The target, a DUF3019 domain-containing protein from Saccharobesus litoralis: MSRSGFIVFLFMLVIKNASAANLSLKPRACSVDKHGQCNLDIVVVYQVKQPACLFVNDTQLTCTNNTELNQYTYSYNSDQPLVFSLVNQQSQPIVEVEFLRLQLSKFRRRQRNPWSLF

The starting design, a 77-residue minibinder: QNYYEFYYDSRLISFIEAYLKNDDGKDYDVTAILSFTLKEDDDGYYYEAAFVYKDDNGEYYLEPLEFYADDYEGFLQ

Modelled complex:
Amino acid sequence: MSRSGFIVFLFMLVIKNASAANLSLKPRACSVDKHGQCNLDIVVVYQVKQPACLFVNDTQLTCTNNTELNQYTYSYNSDQPLVFSLVNQQSQPIVEVEFLRLQLSKFRRRQRNPWSLF
Amino acid sequence: QNYYEFYYDSRLISFIEAYLKNDDGKDYDVTAILSFTLKEDDDGYYYEAAFVYKDDNGEYYLEPLEFYADDYEGFLQ
């Protein structure tokens, strides 16, 4: 008679509804080369609740009315900063995600007895 | 090199910020951890982490850091 599986499914739905991000990047970051550039394909994964367009910086990439999970592959081969955004029909940004361009920094070797912490 | 997952652990981030403050006196804005691996050599167990920080100009840096496992575990207490 009773089914414990129903309780588990209800909790999973609540967790999904709490997610604010409708826009994710794969990869999320790159380490720049000696010219400050990254060369990769970025898979942009997005989902909208209203008709919207995907932008990178000020450039429109694609638009959708569909509420399913969508993907767009962006070829990135420059030193240009990248901000991806979803913009509604009223030209209002819904969400923004910055792709991180990482500069390499110094290596820190472990220290014996770093007193103040331990 | 390309990074797909950000690892966020507030206790690890706090440890790294404290470690860096003790090491060079600076307040780092650590925004993410990209890797966190336990290793062993003749001196014992240590962690190797790659963390991301943002400087005062808004530029992001990737820094590899090593620290002894005992020091991190002591911090967590």

The binder's N-terminal loop lies along target residues K26 to S31. Its third strand pairs with the target's backbone from Q103 onward, following a stretch that becomes rich in arginine between R108 and R112. All structures and binding outcomes here are computed predictions, not measurements. Each trial mutates the current lead, initially the starting design.

## Trial 1: Y3N

Binder Y3 rests against target A29, C30, S31 and L102, with backbone hydrogen bonds to R28 and A29. What does Y3N do? Predicted binding is weaker. Asparagine only grazes target P27, and binder Q1 loses its bonds to S31. A small polar side chain probably cannot fill the tyrosine's place.

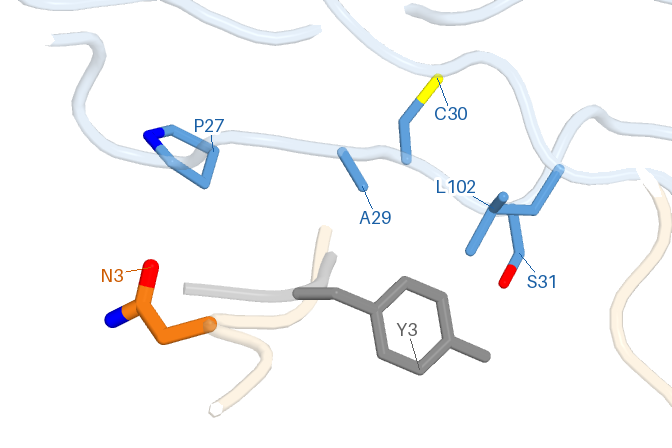
Y3N, with the old side chain gray, the new one orange, and target P27, A29, C30, S31 and L102 blue. The close-ups each come from a single predicted structure, whose polar contacts are dashed; the description keeps to bonds found in a majority of the models.

## Trial 2: Y3D

How does Y3D fare, putting an acid in place of the same ring? It is expected to reduce affinity. Aspartate finds no lasting contact, and binder Q1 again lets go of target S31. Charge seems a poor substitute on this largely nonpolar patch.

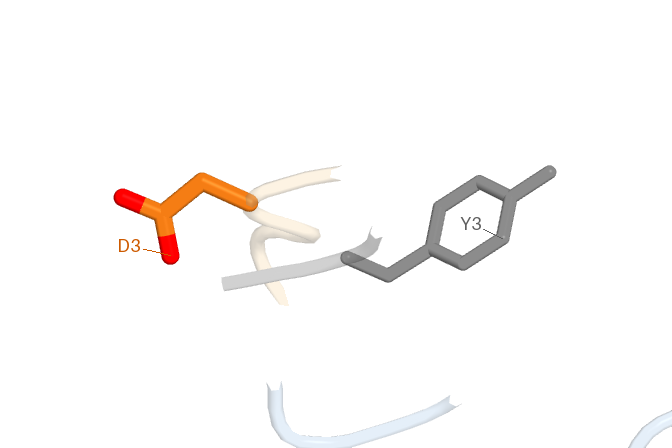
Y3D, with the old binder laid onto the new pose.

## Trial 3: Y61E

In the binder's third strand, Y61 lies across target Q103 and S105. What follows from Y61E? The predicted effect is negative. Glutamate keeps the Q103 contact but loses S105, suggesting that a broad ring covers this stretch better.

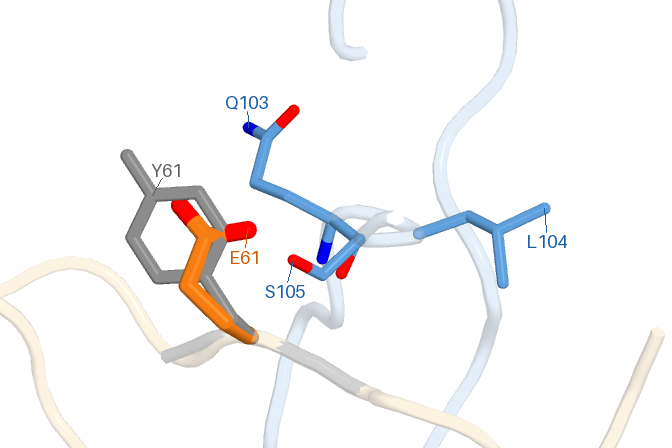
Y61E near target Q103, L104 and S105, with the old binder overlaid on the new pose.

## Trial 4: Y3H+F6L+Y61N

Binder F6 touches target R28, A29 and L100. What if it changes along with those two tyrosines, in Y3H+F6L+Y61N? Predicted binding is much weaker. H3 moves to target P27, C30 and L40, L6 loses L100, and N61 only brushes Q103 and S105. The loop's backbone bonds slip by one residue, to binder N2 and Y4. Lost aromatic surface may be responsible, but no single mutation can be blamed.

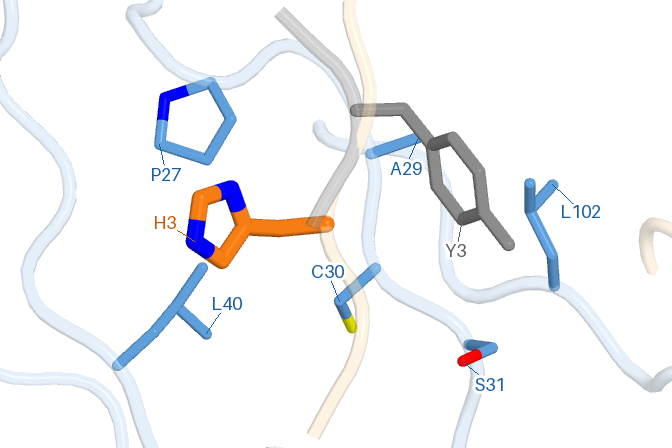
Y3H among target P27, A29, C30, S31, L40 and L102.

## Trial 5: P64V+L65K+E66R

Further along the third strand, P64 touches target F107, L65 touches R108, and E66 forms a salt bridge with R110. How does the target respond to P64V+L65K+E66R? The combination is predicted to be very harmful. The salt bridge disappears, as do backbone bonds from positions 64 and 66 to target R108. Binder K65 sits close to that arginine, so repulsion between positive charges plausibly contributes.

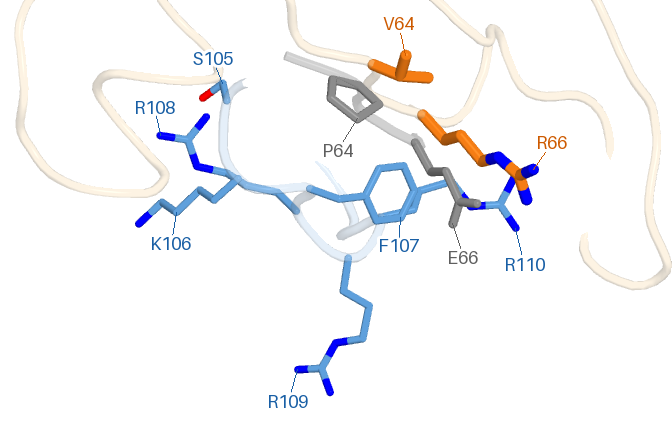
E66R and P64V beside target S105 through R110.

## Trial 6: Y3F+E63K+E66R

Binder E63 and E66 pair with target R108 and R110, while Y3 sits by A29. What comes of Y3F+E63K+E66R? Affinity is expected to fall. F3 keeps the tyrosine's contacts, but K63 touches only target S105 and R66 has no stable partner. That points toward the charge reversals, without separating them.

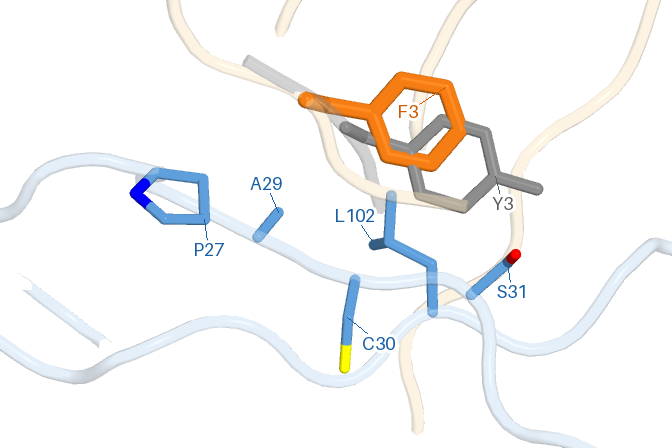
Y3F with target P27, A29, C30, S31 and L102.

## Trial 7: Y3F

What does Y3F do alone, removing the hydroxyl from the ring beside target A29 and L102? It is predicted to be harmless, though no better, and the current lead stays. Phenylalanine preserves the packing and backbone bonds. The hydroxyl appears dispensable here, which strengthens the case against the previous trial's charge reversals.

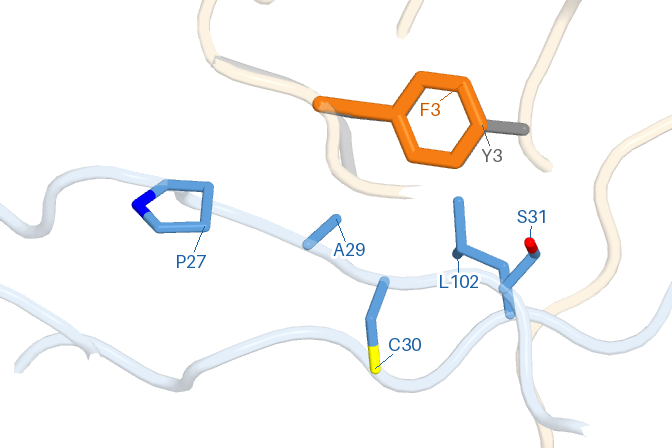
Y3F near target A29, C30, S31 and L102.

## Trial 8: L20Y

L20, in the binder's first helix, leans on target R108. Does L20Y make a difference? Predicted binding is about the same, so the mutation is not kept. Tyrosine touches the same arginine. Aromatic rings can stack favorably with arginine, but this one seems to offer nothing beyond leucine.

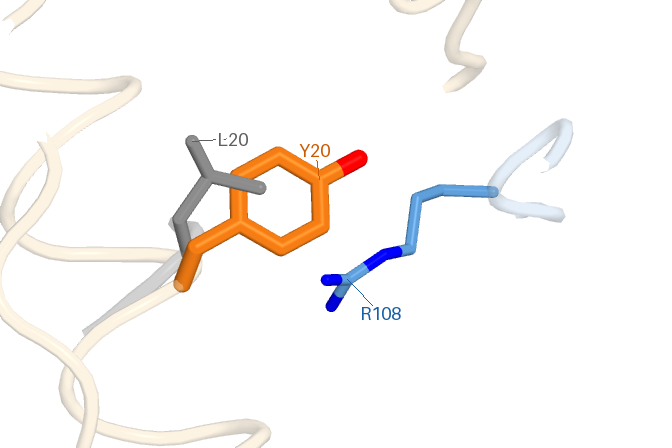
L20Y beside target R108.

## Trial 9: N2P

Binder N2 rests against target P27. What happens with N2P? The mutation is predicted to be harmful. Proline leaves P27 and makes only glancing contact with A29. Its ring restricts the backbone, which may keep the loop from settling along the target.

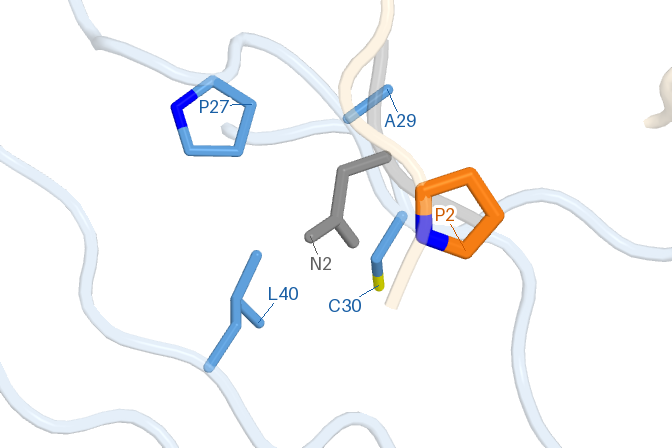
N2P with target P27, A29, C30 and L40.

## Trial 10: Y4M+F6W+E63D

Binder Y4 touches target K26 and P27, F6 meets R28, A29 and L100, and E63 pairs with R108. Where does Y4M+F6W+E63D take the design? The predicted effect is strongly negative. W6 keeps its partners and D63 keeps the salt bridge, but M4 loses target K26, and the loop loses backbone bonds to R28 and S31. A loosened loop is a possible cause, though the three mutations cannot be disentangled.

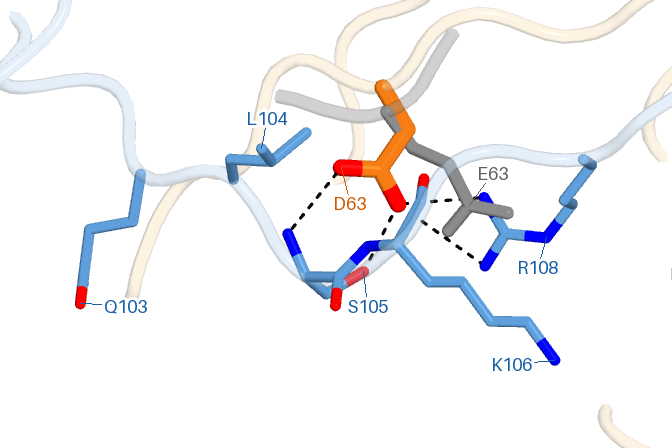
E63D near target Q103, L104, S105, K106 and R108.

## Trial 11: F15E+E66F+Y68H

Binder F15, in the first helix, has no regular target contact, while E66 meets target F107, R109 and R110, and Y68 spans R110 to R112. What is the effect of F15E+E66F+Y68H? Predicted binding is far weaker. The binder cannot be placed reliably, so there are no contacts to explain why.

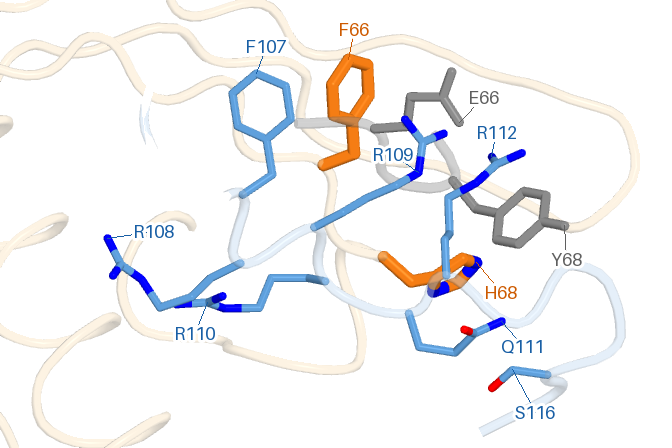
E66F and Y68H with target F107 through R112 and S116.

## Trial 12: Y60L

Y60, in the binder's third strand, covers target E98 and L100 and bonds to the Q103 backbone. How does Y60L compare? It is expected to reduce affinity. Leucine keeps L100 and the backbone bond, but trades E98 for L102. Tyrosine's longer reach and polar tip probably suit a surface that includes an acid.

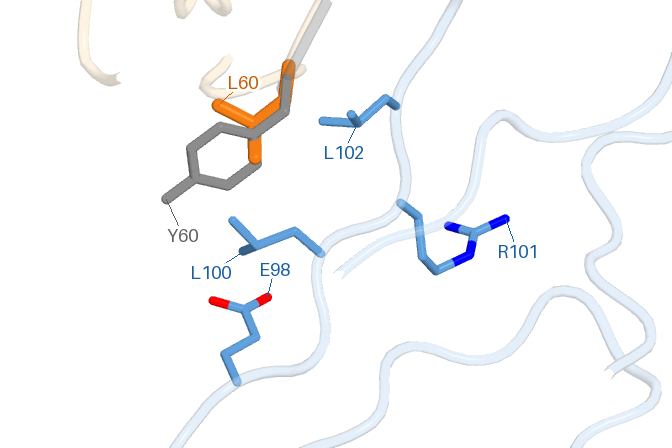
Y60L among target E98, L100, R101 and L102.

## Trial 13: Y4F

Binder Y4 lies against target K26 and P27. What if Y4F removes its hydroxyl? Predicted binding becomes much weaker. The ring moves to target A29, while binder Q1 loses its bonds to S31 and N2 leaves P27. The hydroxyl may help position the loop, but it shows no hydrogen bond to the target in the current lead, so the contacts do not fully explain the size of the loss.

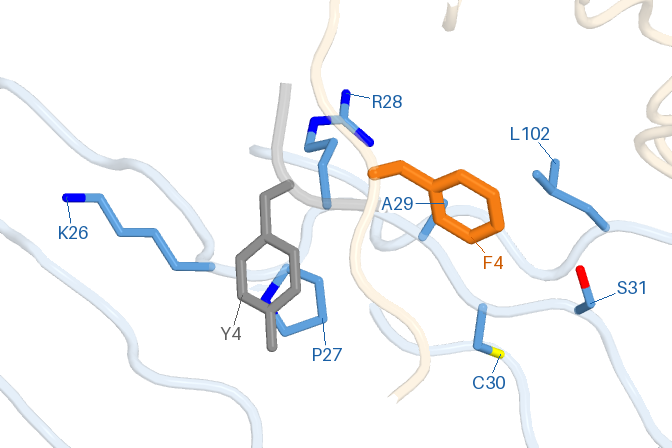
Y4F beside target K26 through S31 and L102.

## Trial 14: E66G

Binder E66 touches target F107 and R109, bonds to the R108 backbone and forms a salt bridge with R110. What happens when E66G removes its side chain? The predicted effect is neutral, and the current lead is unchanged. Glycine hardly reaches R110, while binder A18 and D71 gain contacts with target W115 and N113. These may compensate, or the salt bridge may be worth little. Either way, its loss alone is unlikely to explain the earlier E66 combinations.

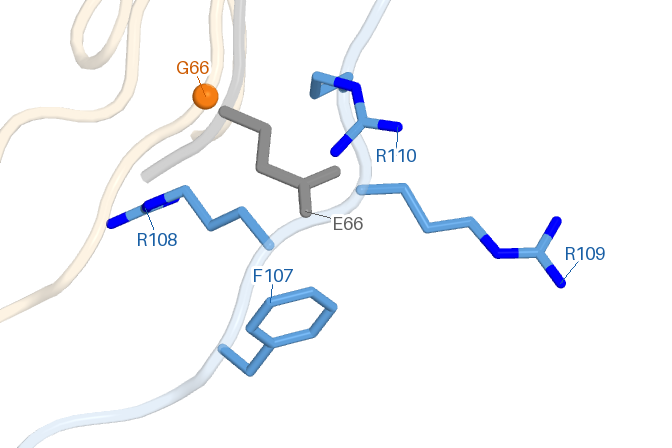
E66G with target F107, R108, R109 and R110.

## Trial 15: N2Y

Binder N2 touches only target P27. What does a large ring do here, in N2Y? Expected affinity hardly changes, and asparagine stays. Tyrosine retains P27, reaches C30 and L40, and hydrogen bonds to the N39 backbone. The position evidently has room, but added contacts need not make a better design.

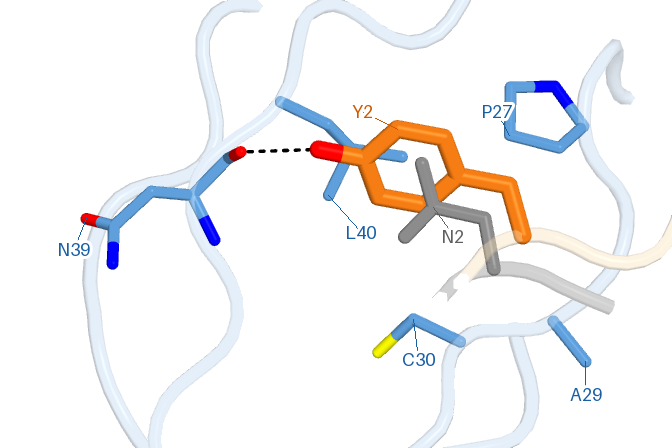
N2Y among target P27, A29, C30, N39 and L40.

## Trial 16: P64R

Binder P64 sits against target F107 and shares a backbone bond with R108. How does P64R fare? It is expected to enhance affinity, and this design becomes the current lead. Arginine keeps those contacts and adds a backbone bond to target K106, while binder E66 gains a bond to the R110 backbone.

Proline has no amide hydrogen to donate, so the likely benefit is more complete strand pairing, despite the added positive charge. Valine did not make the K106 bond in trial 5, but it came with two basic neighbors.

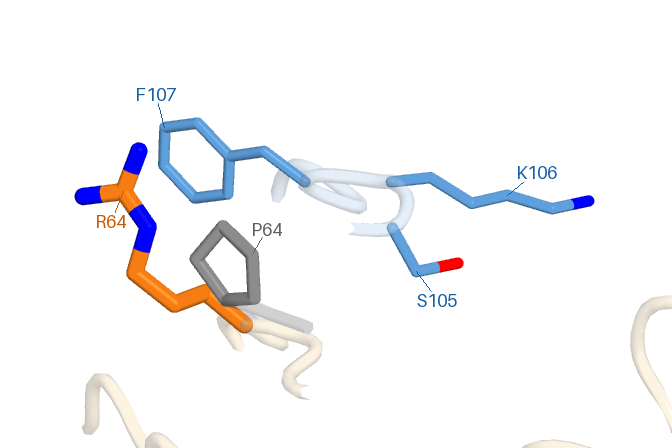
P64R beside target S105, K106 and F107.

## Trial 17: Y3S+F6V+Y61F

With P64R carried forward, binder Y3 touches target A29, C30 and L102, F6 touches R28, A29 and L100, and Y61 covers Q103 and S105. What does Y3S+F6V+Y61F bring? Predicted binding is stronger, making this the current lead.

S3 moves to target P27, V6 retains R28, and F61 keeps the tyrosine's partners. The loop shifts by one residue: binder N2 bonds to target S31, and Y4 inherits Y3's packing and backbone bonds, also hydrogen bonding to S31. This replacement may be why losing Y3 is tolerated here. A similar backbone shift occurred in trial 4, however, so the shift alone is not enough, and no one mutation can take the credit.

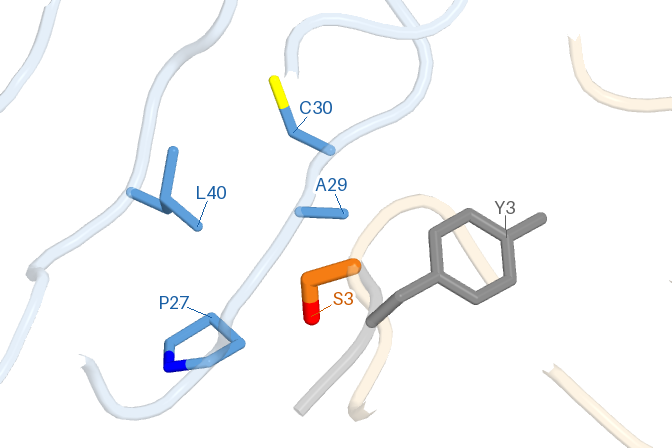
Y3S near target P27, A29, C30 and L40, with the old binder overlaid on the new pose.

## What this target wants

The best design carries Y3S+F6V+Y61F+P64R. Its interface is modelled with confidence, and its predicted binding is far stronger than the starting design's.

Its sequence: QNSYEVYYDSRLISFIEAYLKNDDGKDYDVTAILSFTLKEDDDGYYYEAAFVYKDDNGEYFLERLEFYADDYEGFLQ

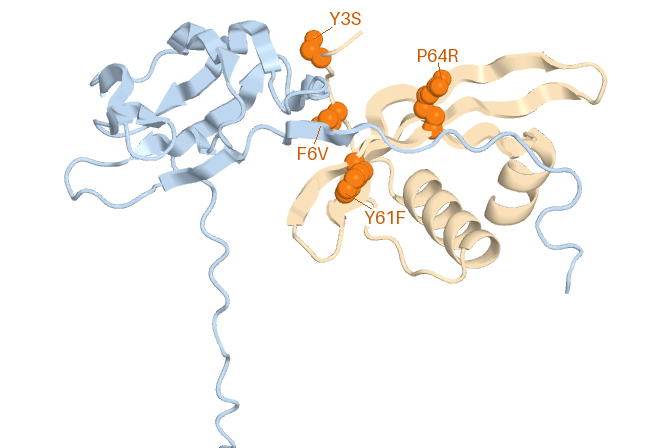
The final complex, with the target pale blue, the binder pale orange, and side chains that differ from the start as orange spheres.

The predictions favor a binder strand that pairs with the target's backbone from Q103 to R108, through binder positions 60, 62, 64 and 66. They prefer tyrosine at 60, an aromatic ring at 61, and arginine over proline at 64, probably for its free backbone amide. L62, never varied, supplies nonpolar contact with target L102 and L104.

In the N-terminal loop, they favor an aromatic ring on the target patch formed by A29, C30, S31 and L102. It can come from binder position 3 or, with smaller residues at 3 and 6 as in the best design, from Y4. Proline at 2, phenylalanine at 4, and a lone change to asparagine or aspartate at 3 are all disfavored.

Around the target's arginines, the favored design is acidic: binder D23, D24 and E63 meet R108, D41 and E66 meet R110, and D43 meets R112. Not every acid is essential, as E66G shows, but the predictions argue against combinations that put positive charges at 63, 65 or 66, facing those arginines.